Biochemist: Which surface of the target does this binder cover?

Structural biologist: A helix and a neighboring loop on a lytic transglycosylase domain-containing protein from Oxalobacteraceae. A strand of the 72-residue minibinder pairs with the loop's backbone. All structures and effects here are computed predictions about the interface, not measurements.

Biochemist: The target sequence is: MLDAIPYACAPDVHPALVRQLVRVESGGNPYAIGVVGGRLARQPRNLAEALATVQSLEQQGANYSIGISQVNRIHFPRLGWHKEPASGFDPCGNLQAGAGILKTCYERALGAGYAGTALDGANAASRASLSCYYSGNFVSGERLGYVAKVLGSAQDGGRQPGRLTASATSSILFD

The starting binder, our initial template, is: MVKIKELRDGVYALSFKTPDGLTVFLVIQAKDPRLTKEEEYKEVKREAREEMKEYGVSAKLVIVDKNDNVLS

The predicted pose of the binder on its target:
């Protein structure tokens, strides 16, 4: 699953960082769904299962994130995914959206005074952007261990964190 | 009692709480087109019961349509 990451869809994020983000968020499963405060008994394995799951979660008012980079439902209206949820399960489109959110977070971190030269995970602005991706602020992702989890697993790249990682991380992205 | 809602033909959704308060969501897609509808409902309930048992949960299962009318 991690062998099929469409890196060309996130050209502004260093490929090594893209790989670690995808590993932590979904294990490379393009159909992954994470639920805040809950879990799925089964992760979707195809588009039909994923769309049925989204329908169920929407009817229950759940807070959830979808796809290879775990884009949160709060972003769906501006992405058009509220009308076309299948788009969130396309690996390239999902990664483009997630990388865009991360890039916005990175630009905000630079504006807040965090130092950085590239979105690669190796500078203060990159770390703050990952925290922002996780929680909407520059602090919680560090405090709760998300940033370390993304950056600390370079040697463990290619592992299959899978359904539990997608469910357990249940990332929430806020503007 | 746990309601299993048929979202559309062959697609069922339910949720339940574990003893420690975790909400678990389950979608079951019927995969055998050879089953009668009554056989399908029975298989869906069996599958739901098995998943719930893995979380230590047992409850009466009722299949309903979109309007909460009892189907099984």
């Amino acid at each position: 699953m991690l062998d099929a990451i469409p890196y060309a869809c996130a050209p502004d994020v260093h490929p090594a960082l893209v790989r670690q983000l995808v590993r932590v968020e979904s294990g490379g499963n393009p159909y992954a769904i994470g639920v805040v405060g809950g879990r799925l008994a089964r992760q979707p394995r195809n588009l039909a299962e994923a769309l049925a799951t989204v329908q169920s979660l929407e009817q229950q008012g759940a807070n959830y994130s979808i796809g290879i980079s775990q884009v949160n439902r709060i972003h769906f209206p501006r992405l058009g995914w509220h009308k076309e949820p299948a788009s969130g399960f396309d690996p390239c489109g999902n990664l483009q959206a997630g990388a865009g959110i991360l890039k916005t977070c990175y630009e905000r971190a630079l504006g807040a005074g965090y130092a950085g030269t590239a979105l690669d995970g190796a500078n203060a602005a990159s770390r703050a952007s990952l925290s922002c991706y996780y929680s909407g602020n520059f602090v919680s992702g560090e405090r709760l261990g998300y940033v370390a989890k993304v950056l600390g697993s370079a040697q463990d790249g290619g592992r299959q964190p899978g359904r539990l990682t997608a469910s357990a991380t249940s990332s929430i992205l806020f503007d | 009692m746990v309601k299993i809602k048929e979202l559309r033909d062959g697609v069922y959704a339910l949720s339940f709480k574990t003893p420690d308060g975790l909400t678990v969501f389950l979608v079951i897609q019927a995969k055998d087109p050879r089953l009668t509808k009554e056989e399908e409902y029975k298989e869906v309930k069996r599958e739901a019961r098995e998943e719930m048992k893995e979380y230590g949960v047992s409850a009466k299962l009722v299949i309903v349509d979109k309007n909460d009318n009892v189907l099984s």

What does V11Q+L22R+Q29H do?

Structural biologist: Binder Leu22 rests on target Gly38 and Arg39, while Val11 grazes target Ala52, and Gln29 target Ala48 and Glu49. The step is predicted to impair binding severely. No reliable complex emerges, though placing arginine beside target Arg39 might cause repulsion.

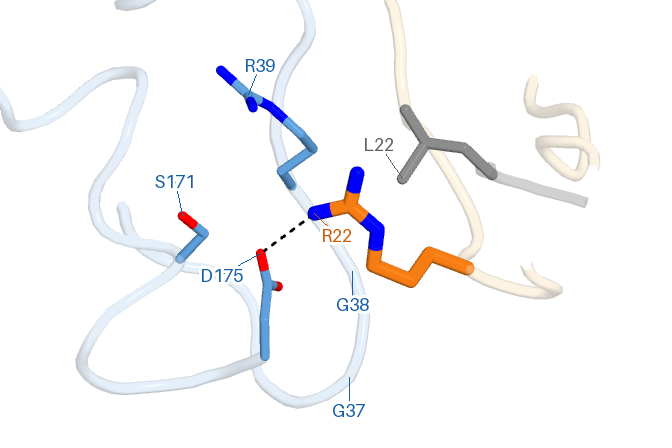
L22R near target Gly38 and Arg39, with the old side chain gray, the new one orange and target residues blue. Here and below, any dashes link polar atoms that lie close in one sampled model; the description keeps to bonds found in a majority of the models.

Biochemist: What about F25V+E51L?

Structural biologist: Binder Phe25 lies against target Val35, Leu40, Leu57 and Gln60, and Glu51 forms a salt bridge with target Arg42. Predicted binding is greatly impaired, with no dependable placement. Shrinking the ring and removing the charge could both contribute.

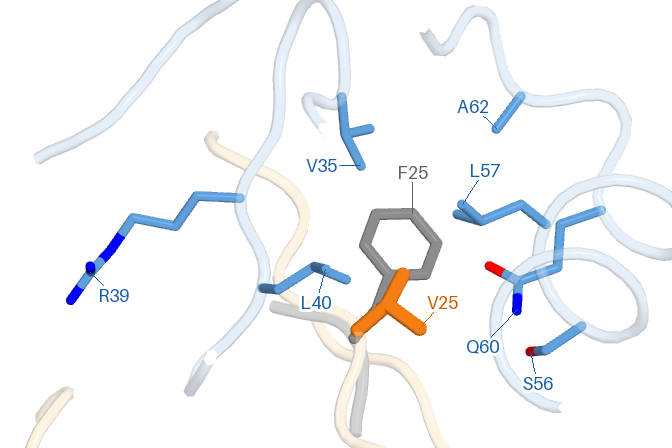
F25V among target Val35, Leu40, Leu57 and Gln60.

Biochemist: And K5W+L7M+V24Q?

Structural biologist: Binder Lys5 brushes target Gln59, Leu7 sits on target Gln55 and Ser56, and Val24 on target Arg39 and Ala41. This is predicted to impair binding sharply. The binder's position becomes uncertain, so contacts cannot identify the cause.

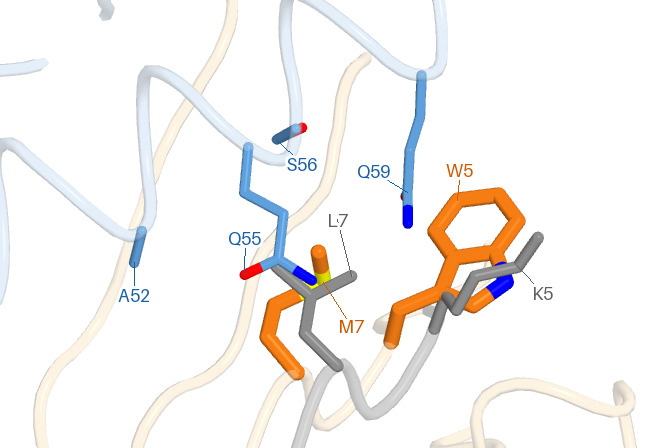
L7M and K5W near target Gln55, Ser56 and Gln59.

Biochemist: How does S15Q+L22I+V27T fare?

Structural biologist: Binder Ser15 hydrogen-bonds to target Gln60, Leu22 covers the target loop, and Val27 meets target Ala52 and Thr53. The step is predicted to impair binding. Binder Thr27 adds hydrogen bonds to target Thr53 and, through backbone, Arg42. However, Gln15 merely leans on target Gln60, Ile22 loses target Gly38, and Glu51 stops packing against target Arg42. Those losses may outweigh the gains.

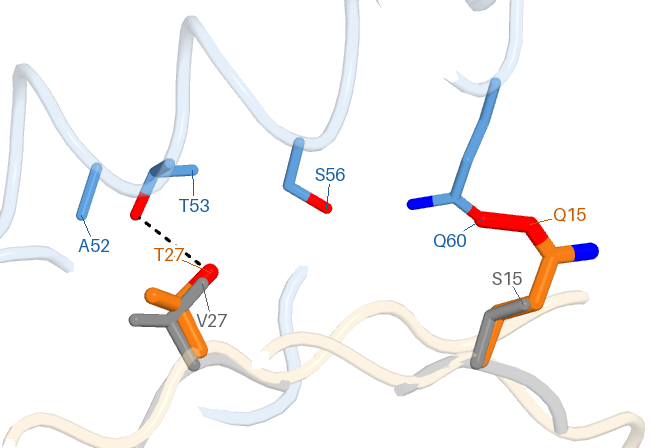
V27T and S15Q beside target Ala52, Thr53 and Gln60.

Biochemist: What happens with K5E+F25M?

Structural biologist: Binder Lys5 only skims target Gln59, whereas Phe25 occupies a largely hydrophobic patch. A large impairment of binding is predicted, without a trustworthy complex. Flexible methionine may substitute poorly for a flat ring.

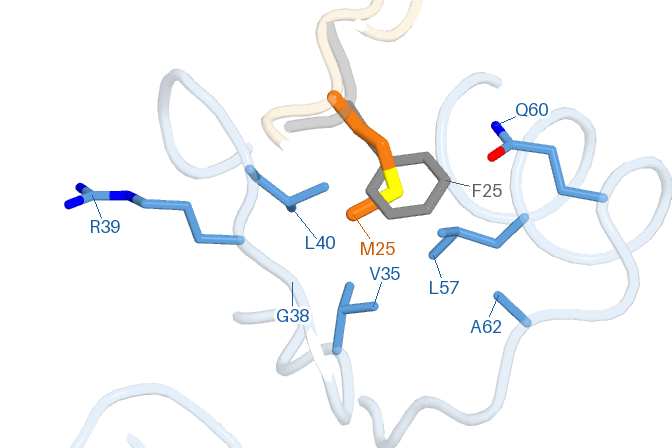
F25M near target Val35, Leu40 and Leu57.

Biochemist: And L7F+F25L?

Structural biologist: Binder Leu7 lies on target Gln55 and Ser56, and Phe25 reaches target Val35 and Leu57. Exchanging their side chains is predicted to impair binding badly. No clear arrangement results, although composition is unchanged, suggesting that the location of bulk matters.

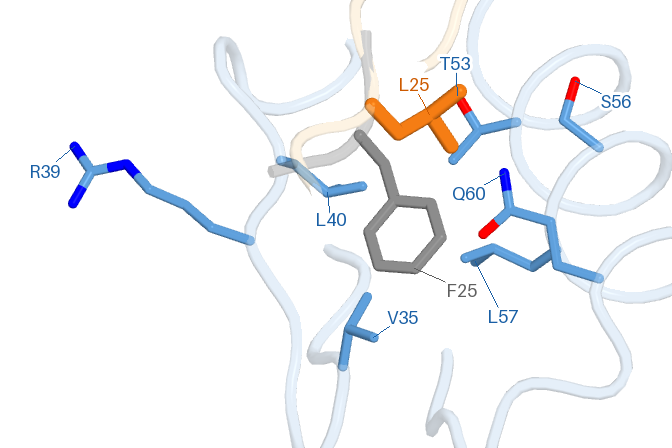
F25L near target Val35, Leu57 and Gln60.

Biochemist: What of L7E+A13L+Y55F?

Structural biologist: Binder Leu7 contacts the target helix, Ala13 just reaches target Ser56, and Tyr55 brushes target Arg39, Leu40 and Ala41. Predicted binding is heavily impaired, and the docking is unresolved. Charge at binder position 7 or crowding at 13 might be responsible.

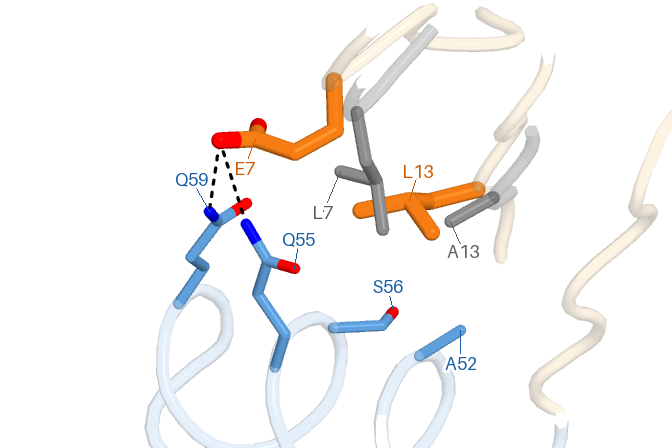
L7E and A13L near target Gln55 and Ser56.

Biochemist: How about L22M+F25L+E51D?

Structural biologist: Binder Leu22, Phe25 and Glu51 all touch the target loop, at Arg39, Leu40 and Arg42 respectively. The combination is predicted to impair binding strongly, leaving no credible complex. The ring is gone, and the shorter aspartate might struggle to reach target Arg42.

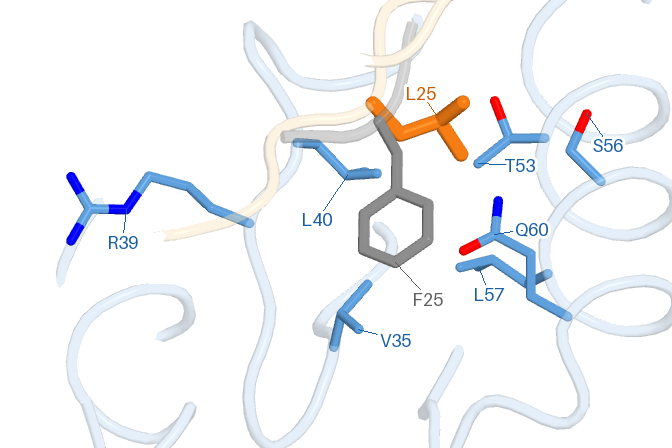
F25L beside target Arg39, Leu40 and Leu57.

Biochemist: And P33A+K42E+A59G?

Structural biologist: Binder Pro33, Lys42 and Ala59 have no persistent target contacts. Predicted binding is essentially unchanged. Their replacements make none either, which probably explains the tolerance. The template stays.

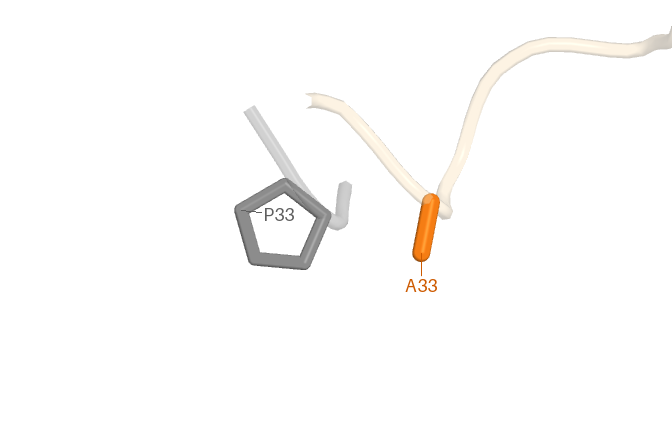
P33A, with no target residue close enough to draw.

Biochemist: What does L22F+E51A do?

Structural biologist: Binder Leu22 covers target Gly38 and Arg39, and Glu51 pairs with target Arg42. The pair of changes is predicted to impair binding. Binder Phe22 only grazes target Gly37, and Ala51 makes no lasting contact. Lost packing, the lost salt bridge or both could account for it.

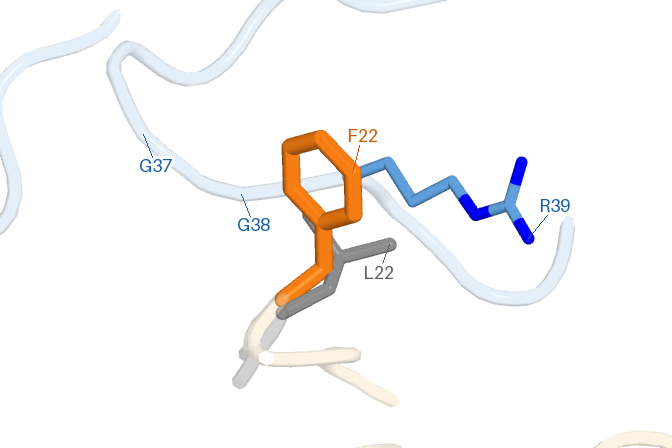
L22F beside target Gly37, Gly38 and Arg39.

Biochemist: And R8H+S15H+F25M?

Structural biologist: Binder Arg8 and Ser15 hydrogen-bond to target Gln55 and Gln60 respectively, and Phe25 also touches the latter. Binding is predicted to be much impaired. No convincing complex forms, perhaps because histidines cannot reproduce those bonds, or because the ring is missing.

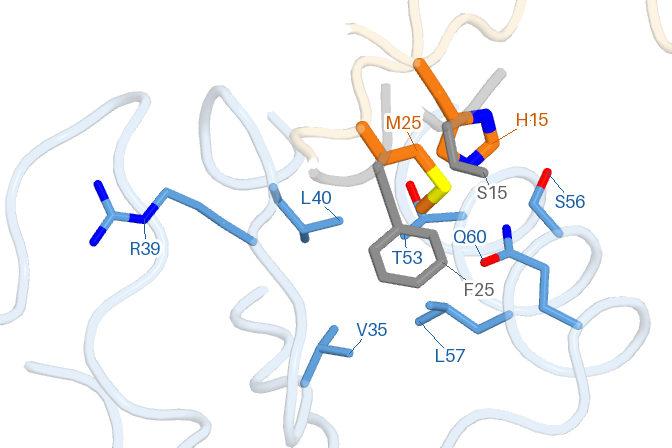
F25M and S15H near target Leu57 and Gln60.

Biochemist: What about F25A+Q29N+E51L?

Structural biologist: Binder Phe25 spans the target's loop and helix, Gln29 skims target Ala48 and Glu49, and Glu51 engages target Arg42. The prediction is severely impaired binding, with no settled position. Alanine would probably leave a cavity, and leucine cannot form a salt bridge.

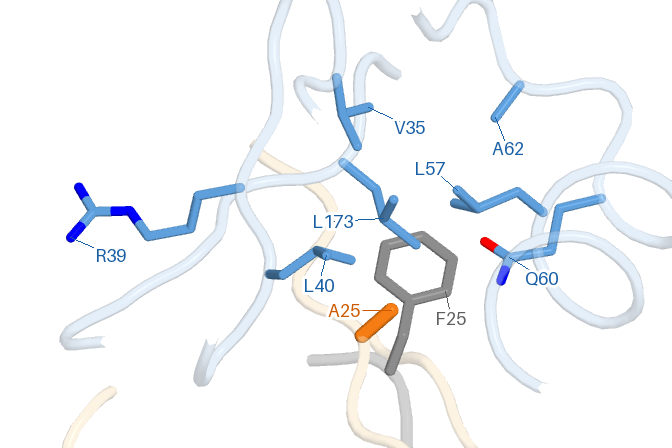
F25A among target Val35, Leu40 and Leu57.

Biochemist: How does L22I+Q29M fare?

Structural biologist: Binder Leu22 rests on target Gly38 and Arg39, while Gln29 hardly reaches target Ala48 and Glu49. This step is predicted to improve binding greatly, and becomes the template. Binder Met29 now packs against both helix residues, whereas Ile22 touches the loop only lightly. Methionine plausibly covers the alanine's methyl group and the glutamate's carbon stem, though neither change is tested alone.

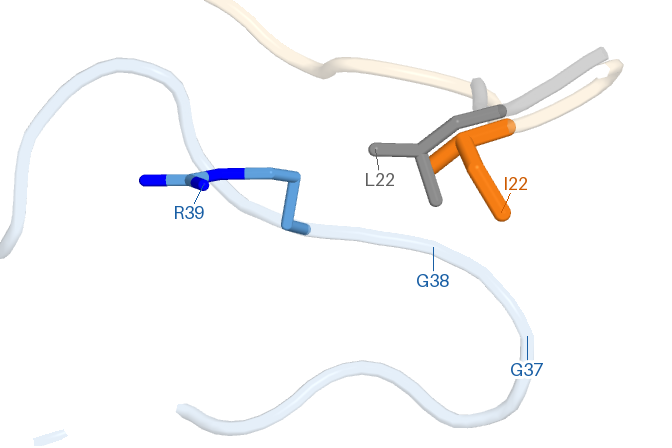
L22I beside target Gly37, Gly38 and Arg39.

Biochemist: On that template, what does K31E+E54K+K66Q do?

Structural biologist: Binder Lys31, Glu54 and Lys66 lack steady target contacts here. The step is predicted to improve binding, so all three changes carry forward. Binder Gln66 brushes target Gln55 and Gln59, Val27 gains a backbone hydrogen bond to target Arg42, and Glu47 loses packing on that arginine. Glu31 and Lys54 make no steady contact, so the explanation is incomplete. Binder Lys31 lies near target Arg45 in the starting design, so relieved repulsion is one possibility.

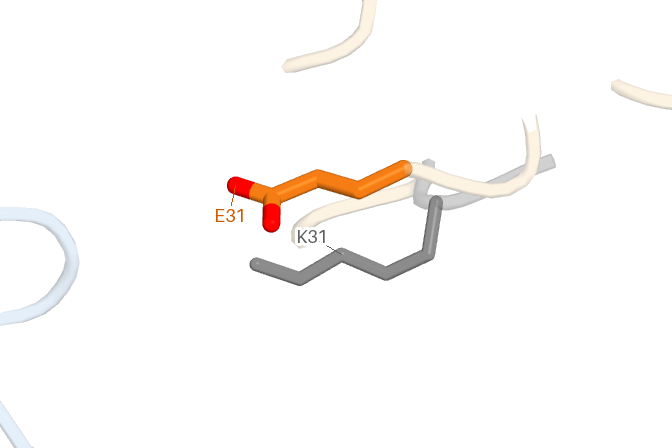
K31E, with no target residue near enough to show.

Biochemist: And L7F+A13L+I22K?

Structural biologist: In this template, binder Leu7 contacts target Gln55, Ala13 grazes target Ser56, and Ile22 rests on target Arg39. The step is predicted to impair binding considerably. Binder Phe7 and Leu13 cover more of the target helix, and Glu51 gains target Ala41, but Lys22 loses contact. Binder Ser15 and Phe25 let go of target Gln60, and Val27 loses its bond to target Arg42. The added bulk may push the binder out of place.

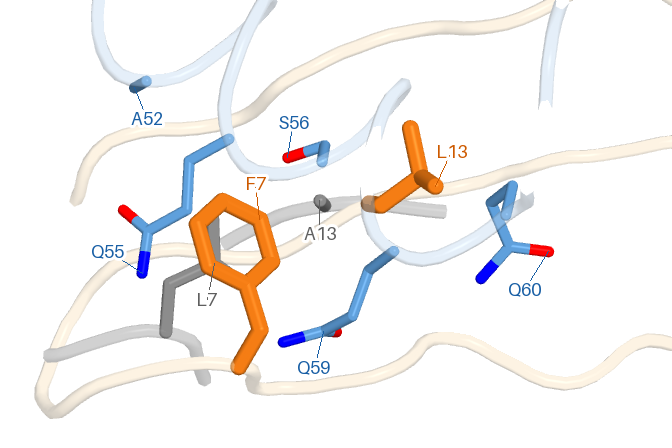
L7F and A13L against target Gln55, Ser56 and Gln60.

Biochemist: What about F25L+Q66H?

Structural biologist: Binder Phe25 contacts target Val35, Leu57 and Gln60, and Gln66 skims target Gln55 and Gln59. Predicted binding is greatly impaired. Binder Leu25 keeps the backbone bonds and meets target Leu40, Ser56 and Leu57, but misses Val35 and Gln60. Binder His66 has no steady contact, and Ser15 loses its hydrogen bond. Leucine seems too short to span the patch.

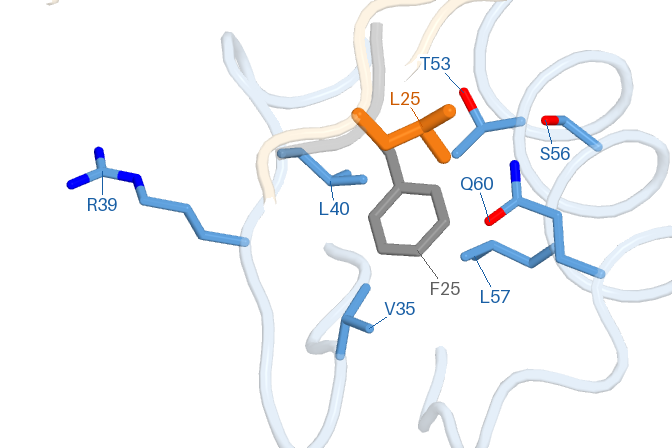
F25L among target Val35, Leu40, Ser56, Leu57 and Gln60.

Biochemist: Which design comes out best overall?

Structural biologist: The one carrying L22I+Q29M+K31E+E54K+K66Q, which has a confidently modelled interface and is predicted to bind far better than the start.

Its sequence is: MVKIKELRDGVYALSFKTPDGITVFLVIMAEDPRLTKEEEYKEVKREAREEMKKYGVSAKLVIVDQNDNVLS

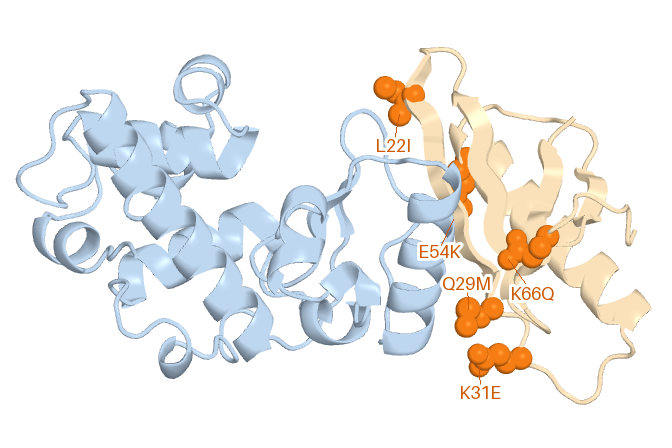
The final complex, with the target pale blue, the binder pale orange and side chains that differ from the start as orange spheres.

Biochemist: So what does this target want from a binder?

Structural biologist: The predictions favor a strand whose positions 23, 25 and 27 make backbone hydrogen bonds with target Arg39, Ala41 and Arg42. They favor phenylalanine at binder position 25, methionine at 29, and aliphatic side chains at 7, 22, 24, 26 and 27. Binder Ser15 supplies a hydrogen bond to target Gln60, Tyr55 rests on target Arg39, and Glu47 and Glu51 balance target Arg42.

They disfavor replacing binder Phe25, altering Glu51, putting positive charge at 22, and adding bulk at 7, 13 or 15. Every change comes in combination, so these preferences remain inferences.